Biochemist: The target is protein S100 from Gekkota.

Target sequence: MSETQLEKCCECIINVFHQYSIRVDHFDMLSKGELKKLIEQQLPNFLKNKKDQQTIDRIFEELDKNKDQQLSFDEFINFLTRVLIATHEHIHQKEEQGQGQGQGQGQGHGHSH

Starting minibinder: SPFSLRNPEHKRWFLKALLKSEPDSVEDVRKEGKEKGKSDEKIEELVEIVYTFHSNLIRAVLRVPDN

Structure prediction before any mutation:
Amino acid sequence: MSETQLEKCCECIINVFHQYSIRVDHFDMLSKGELKKLIEQQLPNFLKNKKDQQTIDRIFEELDKNKDQQLSFDEFINFLTRVLIATHEHIHQKEEQGQGQGQGQGQGHGHSH
Amino acid sequence: SPFSLRNPEHKRWFLKALLKSEPDSVEDVRKEGKEKGKSDEKIEELVEIVYTFHSNLIRAVLRVPDN
Repeated sequence: MSETQLEKCCECIINVFHQYSIRVDHFDMLSKGELKKLIEQQLPNFLKNKKDQQTIDRIFEELDKNKDQQLSFDEFINFLTRVLIATHEHIHQKEEQGQGQGQGQGQGHGHSH
Repeated sequence: SPFSLRNPEHKRWFLKALLKSEPDSVEDVRKEGKEKGKSDEKIEELVEIVYTFHSNLIRAVLRVPDN
């Protein structure tokens, strides 16, 4: 069986979460400190902006509703979703400011149309 | 120990996480969009990204056969 690129990404996401989480019963959990370490080591370009650090802290607080300072894997997926949206919005802002760079690189739009 | 989507327990665990996270992610995107004053149209665009992301991951996980 040939594994697709997206399937590889799913396994990588799981393995990265497991690398930084601690085990609680049969569930791996991620503390705020471990999330910060994950971001510093695995998403270093995401943290180049000082405001992105405050955004991550706020997201963690929103996700940890029961105040146990832990994120389950589904809450980590929520975090990754927020990162992807922020990255997607950032790319679109650059394309608009670049005046034609995104249009000239619109080859990536080939699968969107 | 490393996770593998070929392990049926790991696969089921990942699918459950994806299904649980989707409604929470949609809610968070709508809440943040309203707080930041985004238009309803822009918020729905972001919600579509959430659905697409989760659908693609679910589809990818289901494609991997069990050991």

Structural biologist: All structures and binding changes here are computed predictions, not laboratory measurements.

Biochemist: What does W13F/D24E/V61A do to the binder?

Structural biologist: Trp13 touches target Phe73, Asp24 sits near the target's like-charged Asp74, and Val61 meets its Cys10. The variant is predicted to bind far better and becomes the current lead. Phe13 reaches both Ile14 and Phe73 on the target, Glu24 stays near Asp74, and Ala61 has no lasting contact. The smaller ring may fit that hydrophobic patch better, but no single replacement can take the credit.

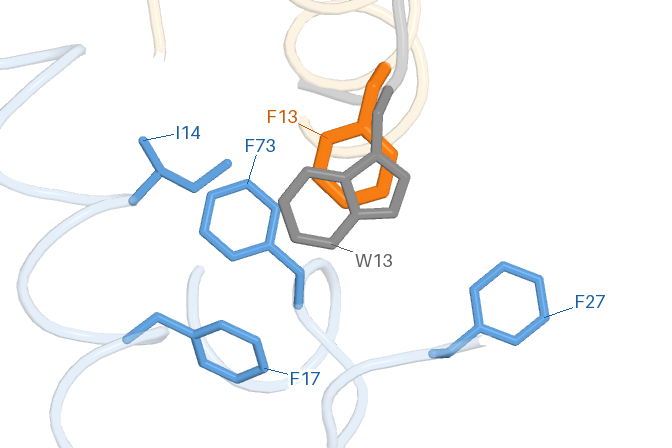
W13F beside target Ile14 and Phe73, with the old side chain gray, the new one orange and target residues blue. In every panel, a dashed line is a polar contact in that particular model; some don't hold up in repeat predictions, and the text doesn't count them.

Biochemist: And F13W/F14M/E24M, in the first helix?

Structural biologist: The two phenylalanines cover target Cys10, Ile14 and Phe73, while Glu24 neighbors its Asp74. Computed binding goes down sharply. No reliable binding arrangement emerges, perhaps because the aromatic pair is disrupted.

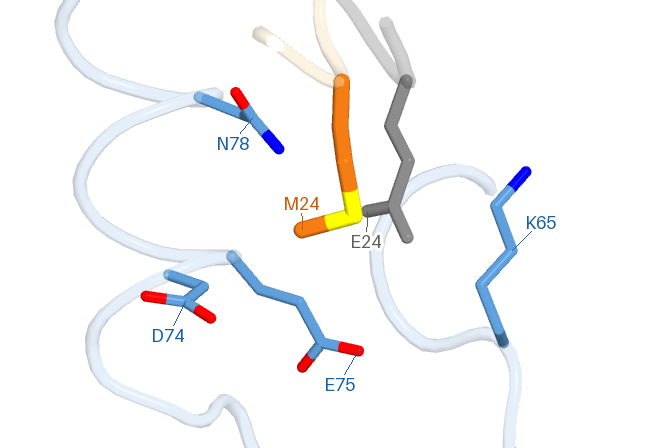
E24M near target Lys65, Asp74 and Asn78.

Biochemist: What about K42R/V50F/F53L, in the second helix?

Structural biologist: Lys42 forms a salt bridge with target Glu89, while Val50 and Phe53 touch its Thr81 and Leu84, respectively. This variant greatly underperforms in silico. Its placement is uncertain, though redistributing bulk along the helix could spoil the fit.

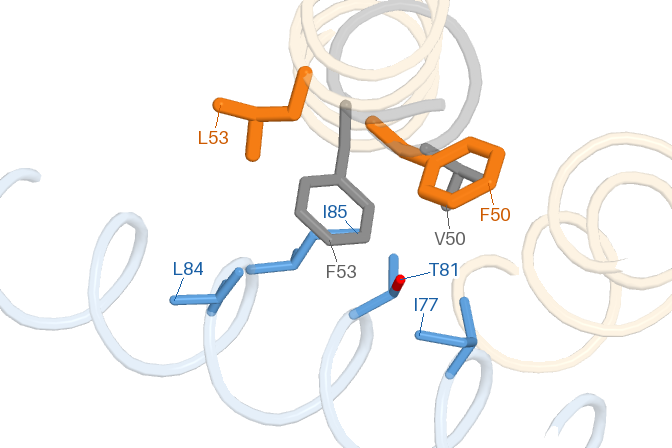
V50F/F53L beside target Thr81 and Leu84.

Biochemist: How does R6L/I49A fare?

Structural biologist: Arg6, in a loop, touches target Met1, and Ile49 lies against target Leu84 and His88. The variant is expected to be a much weaker binder, with no dependable docking. Alanine may be too short to replace isoleucine's hydrophobic contact.

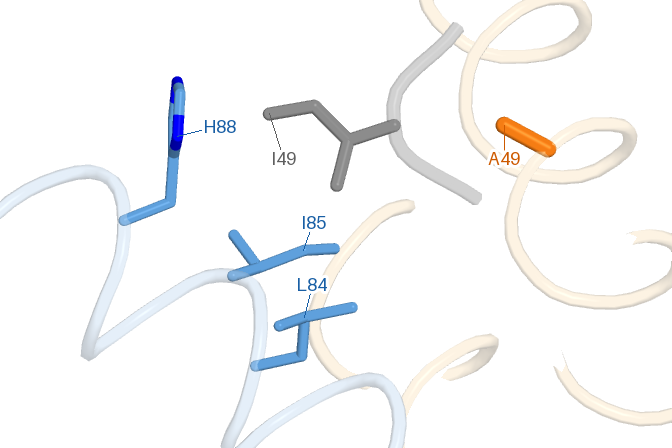
I49A overlaid on the earlier design's pose, near target Leu84, Ile85 and His88.

Biochemist: What happens with E27A/L46N?

Structural biologist: Glu27 has no consistent target partner, and Leu46 rests against target Glu89. Computed binding goes up, making this the current lead. Ala27 has no partner either, while Asn46 touches target Ile85 and hydrogen-bonds to Glu89. Binder Ser21, Val29 and Glu32 also gain contacts. A small amide may suit that charged neighborhood, though the two replacements are not separated.

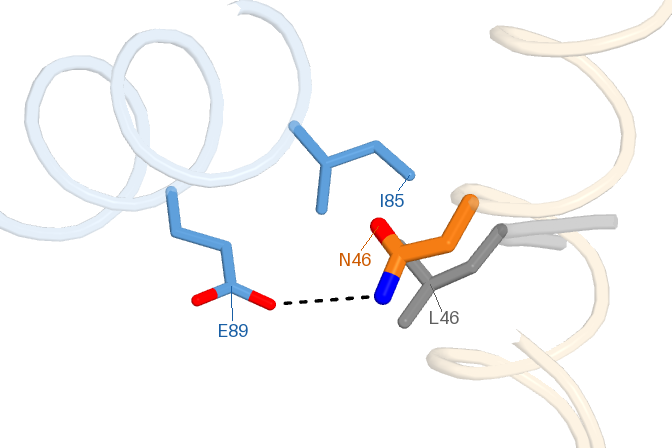
L46N beside target Ile85 and Glu89.

Biochemist: And E32L alone?

Structural biologist: Glu32, in the first helix, makes a salt bridge with target Arg82. The variant outperforms the current lead in silico and takes its place. Leu32 lies against target Glu62, and binder Leu57 and Pro65 pick up target Ile13 and Met1. Removing a negative charge near Glu62 may outweigh losing the bridge.

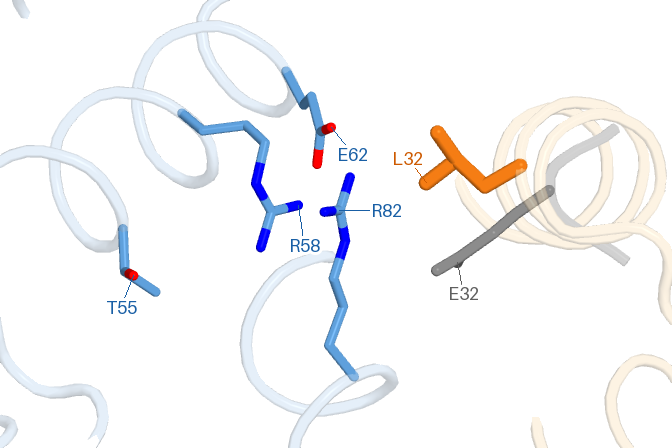
E32L near target Glu62 and Arg82.

Biochemist: What does N46Y do?

Structural biologist: In the current lead, Asn46 touches only target Ile85. The variant is predicted to bind far worse. Tyrosine keeps that contact and hydrogen-bonds to target Glu89, but binder Leu5, Ser21 and Lys42 lose interactions. Accommodating the ring may shift the binder, costing more than the new bond returns.

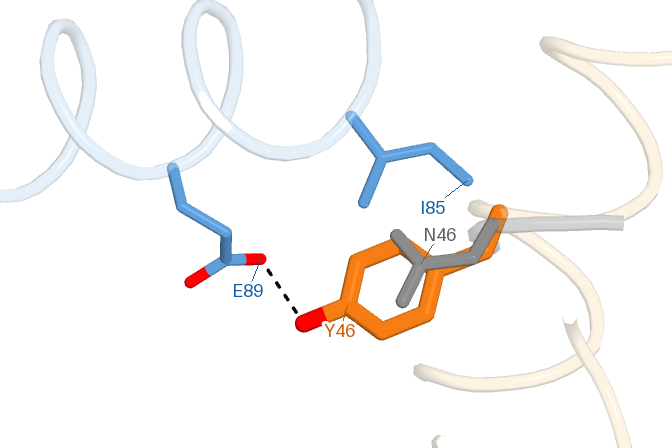
N46Y beside target Ile85 and Glu89.

Biochemist: How about E24S?

Structural biologist: Glu24 only grazes target Lys65 and Asn78. Computed binding is essentially unchanged, and the current lead keeps glutamate. Serine brushes the same residues, suggesting that this side chain contributes little.

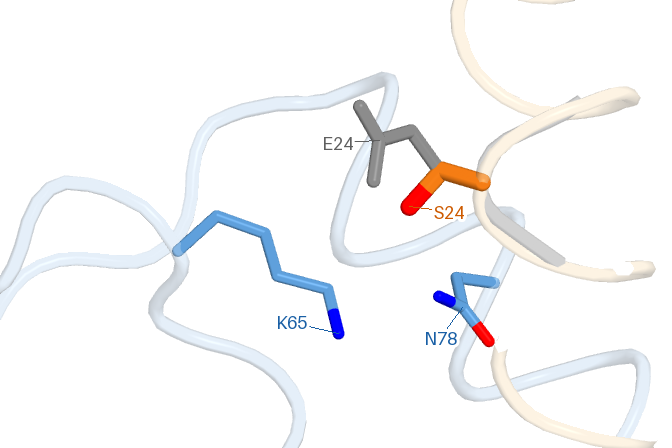
E24S near target Lys65 and Asn78.

Biochemist: And F14Y/A17E?

Structural biologist: Phe14 contacts target Cys10 and Phe73, and Ala17 nestles against target Phe73 and Asp74. A much weaker binder is expected, and the complex is poorly defined. Plausibly the hydroxyl is unwelcome in a hydrophobic patch, or glutamate crowds and repels Asp74.

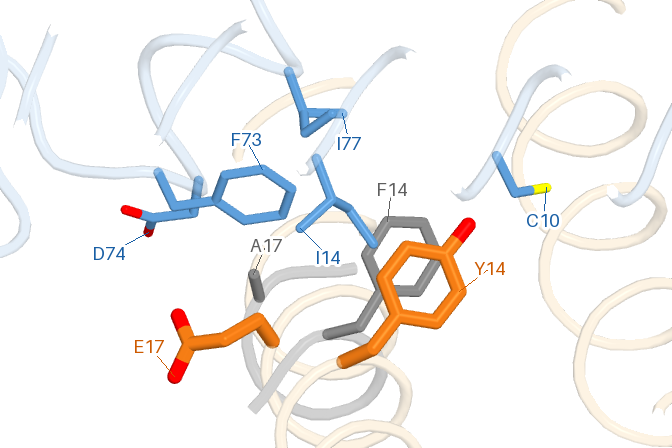
F14Y/A17E beside target Cys10, Phe73 and Asp74.

Biochemist: What comes of S4R/R6F/D28Y?

Structural biologist: Loop residues Ser4 and Arg6 skim target Glu11 and Met1. Asp28 forms salt bridges with target Lys65 and Arg82 and hydrogen-bonds to its Asn78. Computed binding goes down steeply. Neither new loop residue holds a contact, and Tyr28 merely leans on Arg82, so losing aspartate's polar network is a likely contributor.

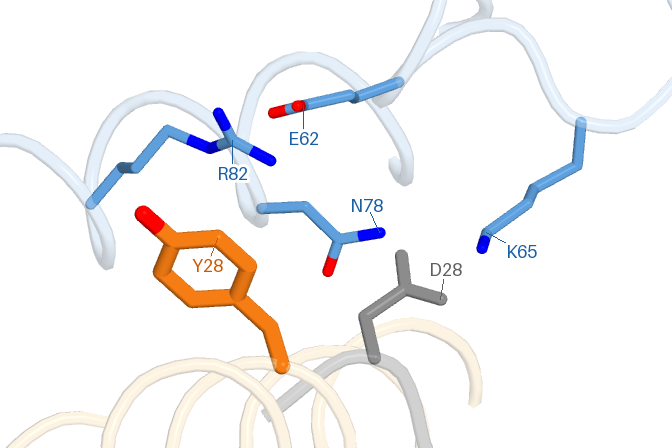
D28Y among target Lys65, Asn78 and Arg82.

Biochemist: What about K20A/F53W?

Structural biologist: Lys20 pairs its charge with target Asp74, and Phe53 sits against target Leu80, Thr81 and Leu84. The variant underperforms in silico by a wide margin. Ala20 still touches Asp74 but cannot form the salt bridge. Trp53 trades Leu80 for target Ile13 and hydrogen-bonds to Thr81, while binder Ser21 loses its hydrogen bonds. Either lost charge or added bulk could be responsible.

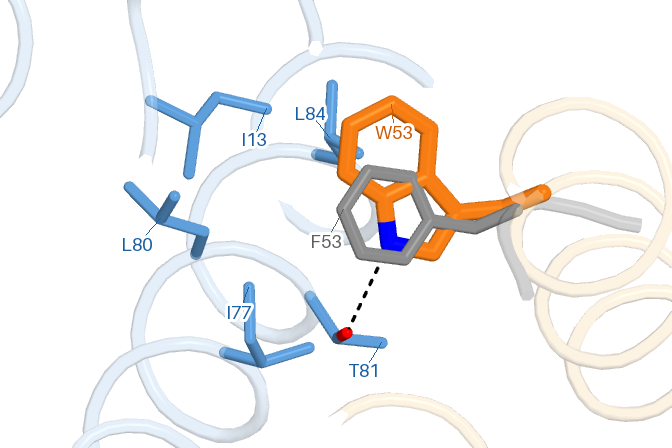
F53W among target Ile13, Leu80, Thr81 and Leu84.

Biochemist: And S21K?

Structural biologist: Ser21 hydrogen-bonds to the target backbone at Asp74 and Asn78 and touches its Ile77. With lysine, the design is predicted to bind much worse and cannot be placed reliably. A site so close to the backbone probably has no room for a long side chain.

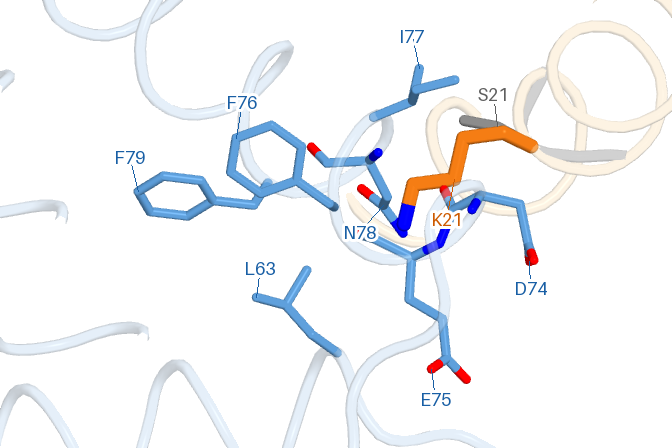
S21K overlaid on the earlier design's pose, near target Asp74, Ile77 and Asn78.

Biochemist: How does F53Y compare?

Structural biologist: Phe53 occupies the patch formed by target Leu80, Thr81 and Leu84. Computed binding goes far down, leaving no trustworthy arrangement. Only a hydroxyl is added, which suggests a snug, largely nonpolar site.

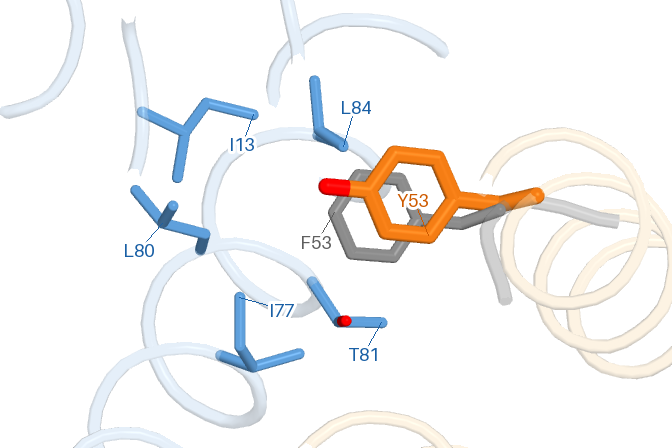
F53Y beside target Leu80, Thr81 and Leu84.

Biochemist: What does D28T/V64H give?

Structural biologist: Asp28 engages target Lys65, Asn78 and Arg82, while Val64, in the binder's tail, touches target Glu7. The variant is expected to be a weaker binder. His64 hydrogen-bonds to Glu7, and Thr28 keeps the Asn78 bond and touches Arg82, but forms no salt bridges. That again suggests the negative charge matters, without isolating it.

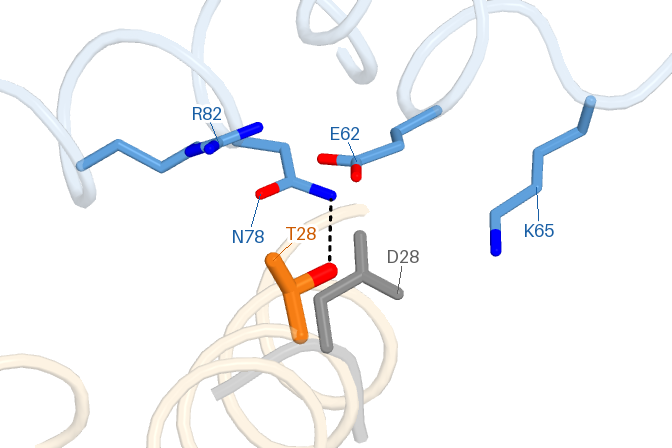
D28T among target Lys65, Asn78 and Arg82.

Biochemist: And F13W/A27K/L32E?

Structural biologist: Phe13 touches target Ile14 and Phe73, Ala27 has no regular partner, and Leu32 meets target Glu62. In silico, the variant underperforms heavily. Its contacts are too uncertain to explain why, although it restores two residues replaced in earlier gains.

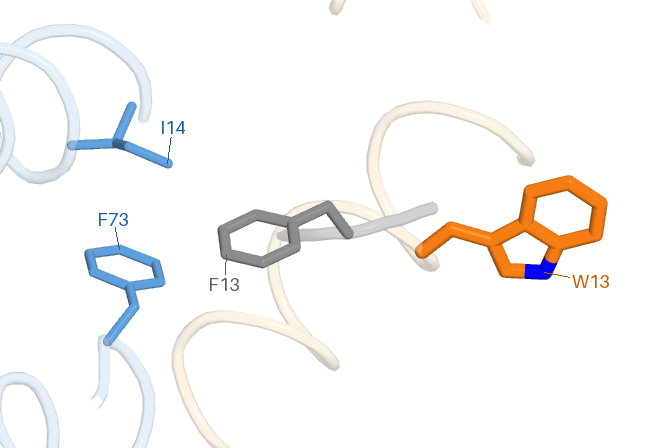
F13W overlaid on the earlier design's pose, beside target Ile14 and Phe73.

Biochemist: What about F14M/E24L/L57M?

Structural biologist: Phe14 and Leu57 share target Cys10 and touch its Phe73 and Ile13, respectively; Glu24 just brushes its Lys65 and Asn78. The variant is predicted to bind far worse, with no convincing placement. Flexible methionines may fill the hydrophobic surface less well.

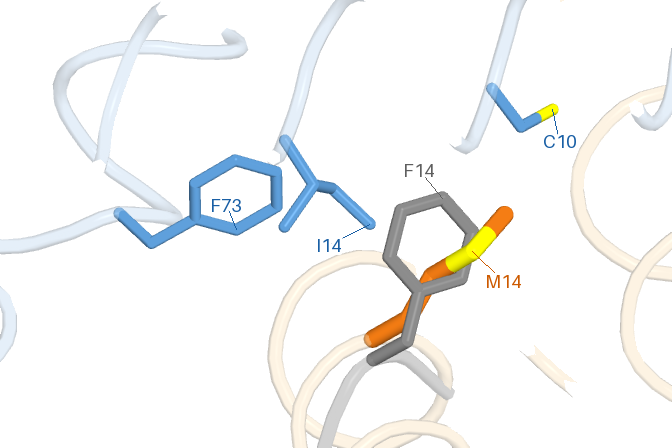
F14M beside target Cys10, Ile14 and Phe73.

Biochemist: How does L18G/S21E/A60R do?

Structural biologist: Leu18 touches target Ile77, Ser21 bonds to the nearby target backbone, and Ala60 meets target Leu6 and Glu7. Computed binding goes down greatly, and the geometry is unresolved. Glycine may loosen the helix, while glutamate and arginine may overfill tight sites.

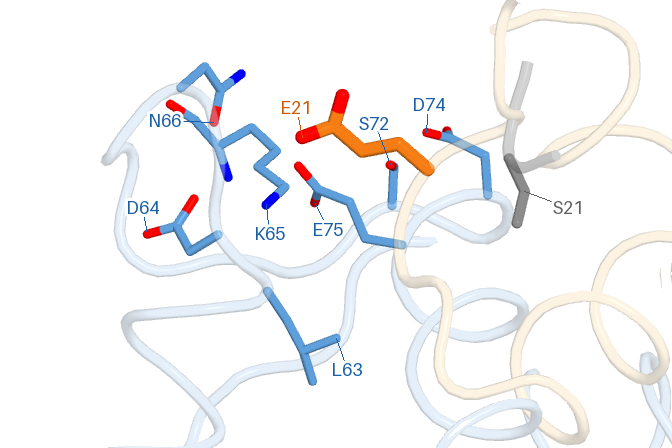
S21E overlaid on the earlier design's pose, near target Lys65, Asp74 and Glu75.

Biochemist: Which design comes out best overall?

Structural biologist: The one carrying W13F/D24E/E27A/E32L/L46N/V61A. It has a confidently modelled interface and is predicted to bind far better than the start.

Final sequence: SPFSLRNPEHKRFFLKALLKSEPESVADVRKLGKEKGKSDEKIEENVEIVYTFHSNLIRAALRVPDN

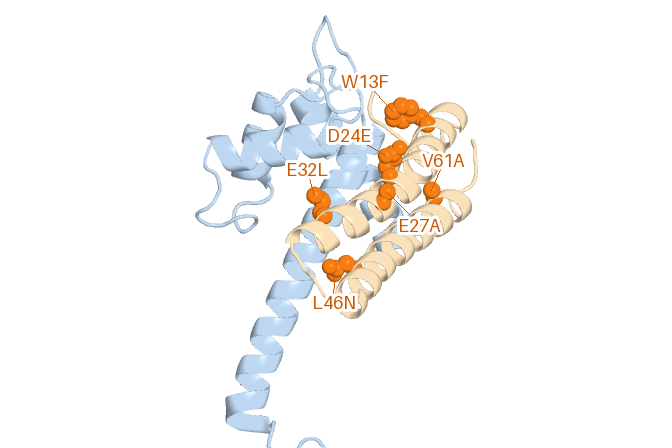
The final complex, with the target pale blue, the binder pale orange and side chains that differ from the start as orange spheres.

Biochemist: So what does this target want from a binder?

Structural biologist: The predictions favor closely fitted hydrophobic side chains: binder Phe13 and Phe14 over target Cys10, Ile14 and Phe73, with binder Ile49, Phe53 and Leu57 covering target Ile85, Leu80, Leu84 and Ile13. They favor small residues where the chains approach closely, notably binder Ser21 with its bonds to the target backbone, and probably Ala17. Around these, they favor complementary charges: binder Lys20 against target Asp74, and binder Asp28 against target Lys65 and Arg82. Leucine is preferred to glutamate at binder position 32, and asparagine to tyrosine at 46, while 24 tolerates serine.

The clearest things to avoid, each seen as a single replacement, are lysine at 21 and tyrosine at 46 or 53. Changing the phenylalanine pair, shortening Ile49 or removing the charges at 20 and 28 also looks unfavorable, though that evidence comes only from combined replacements.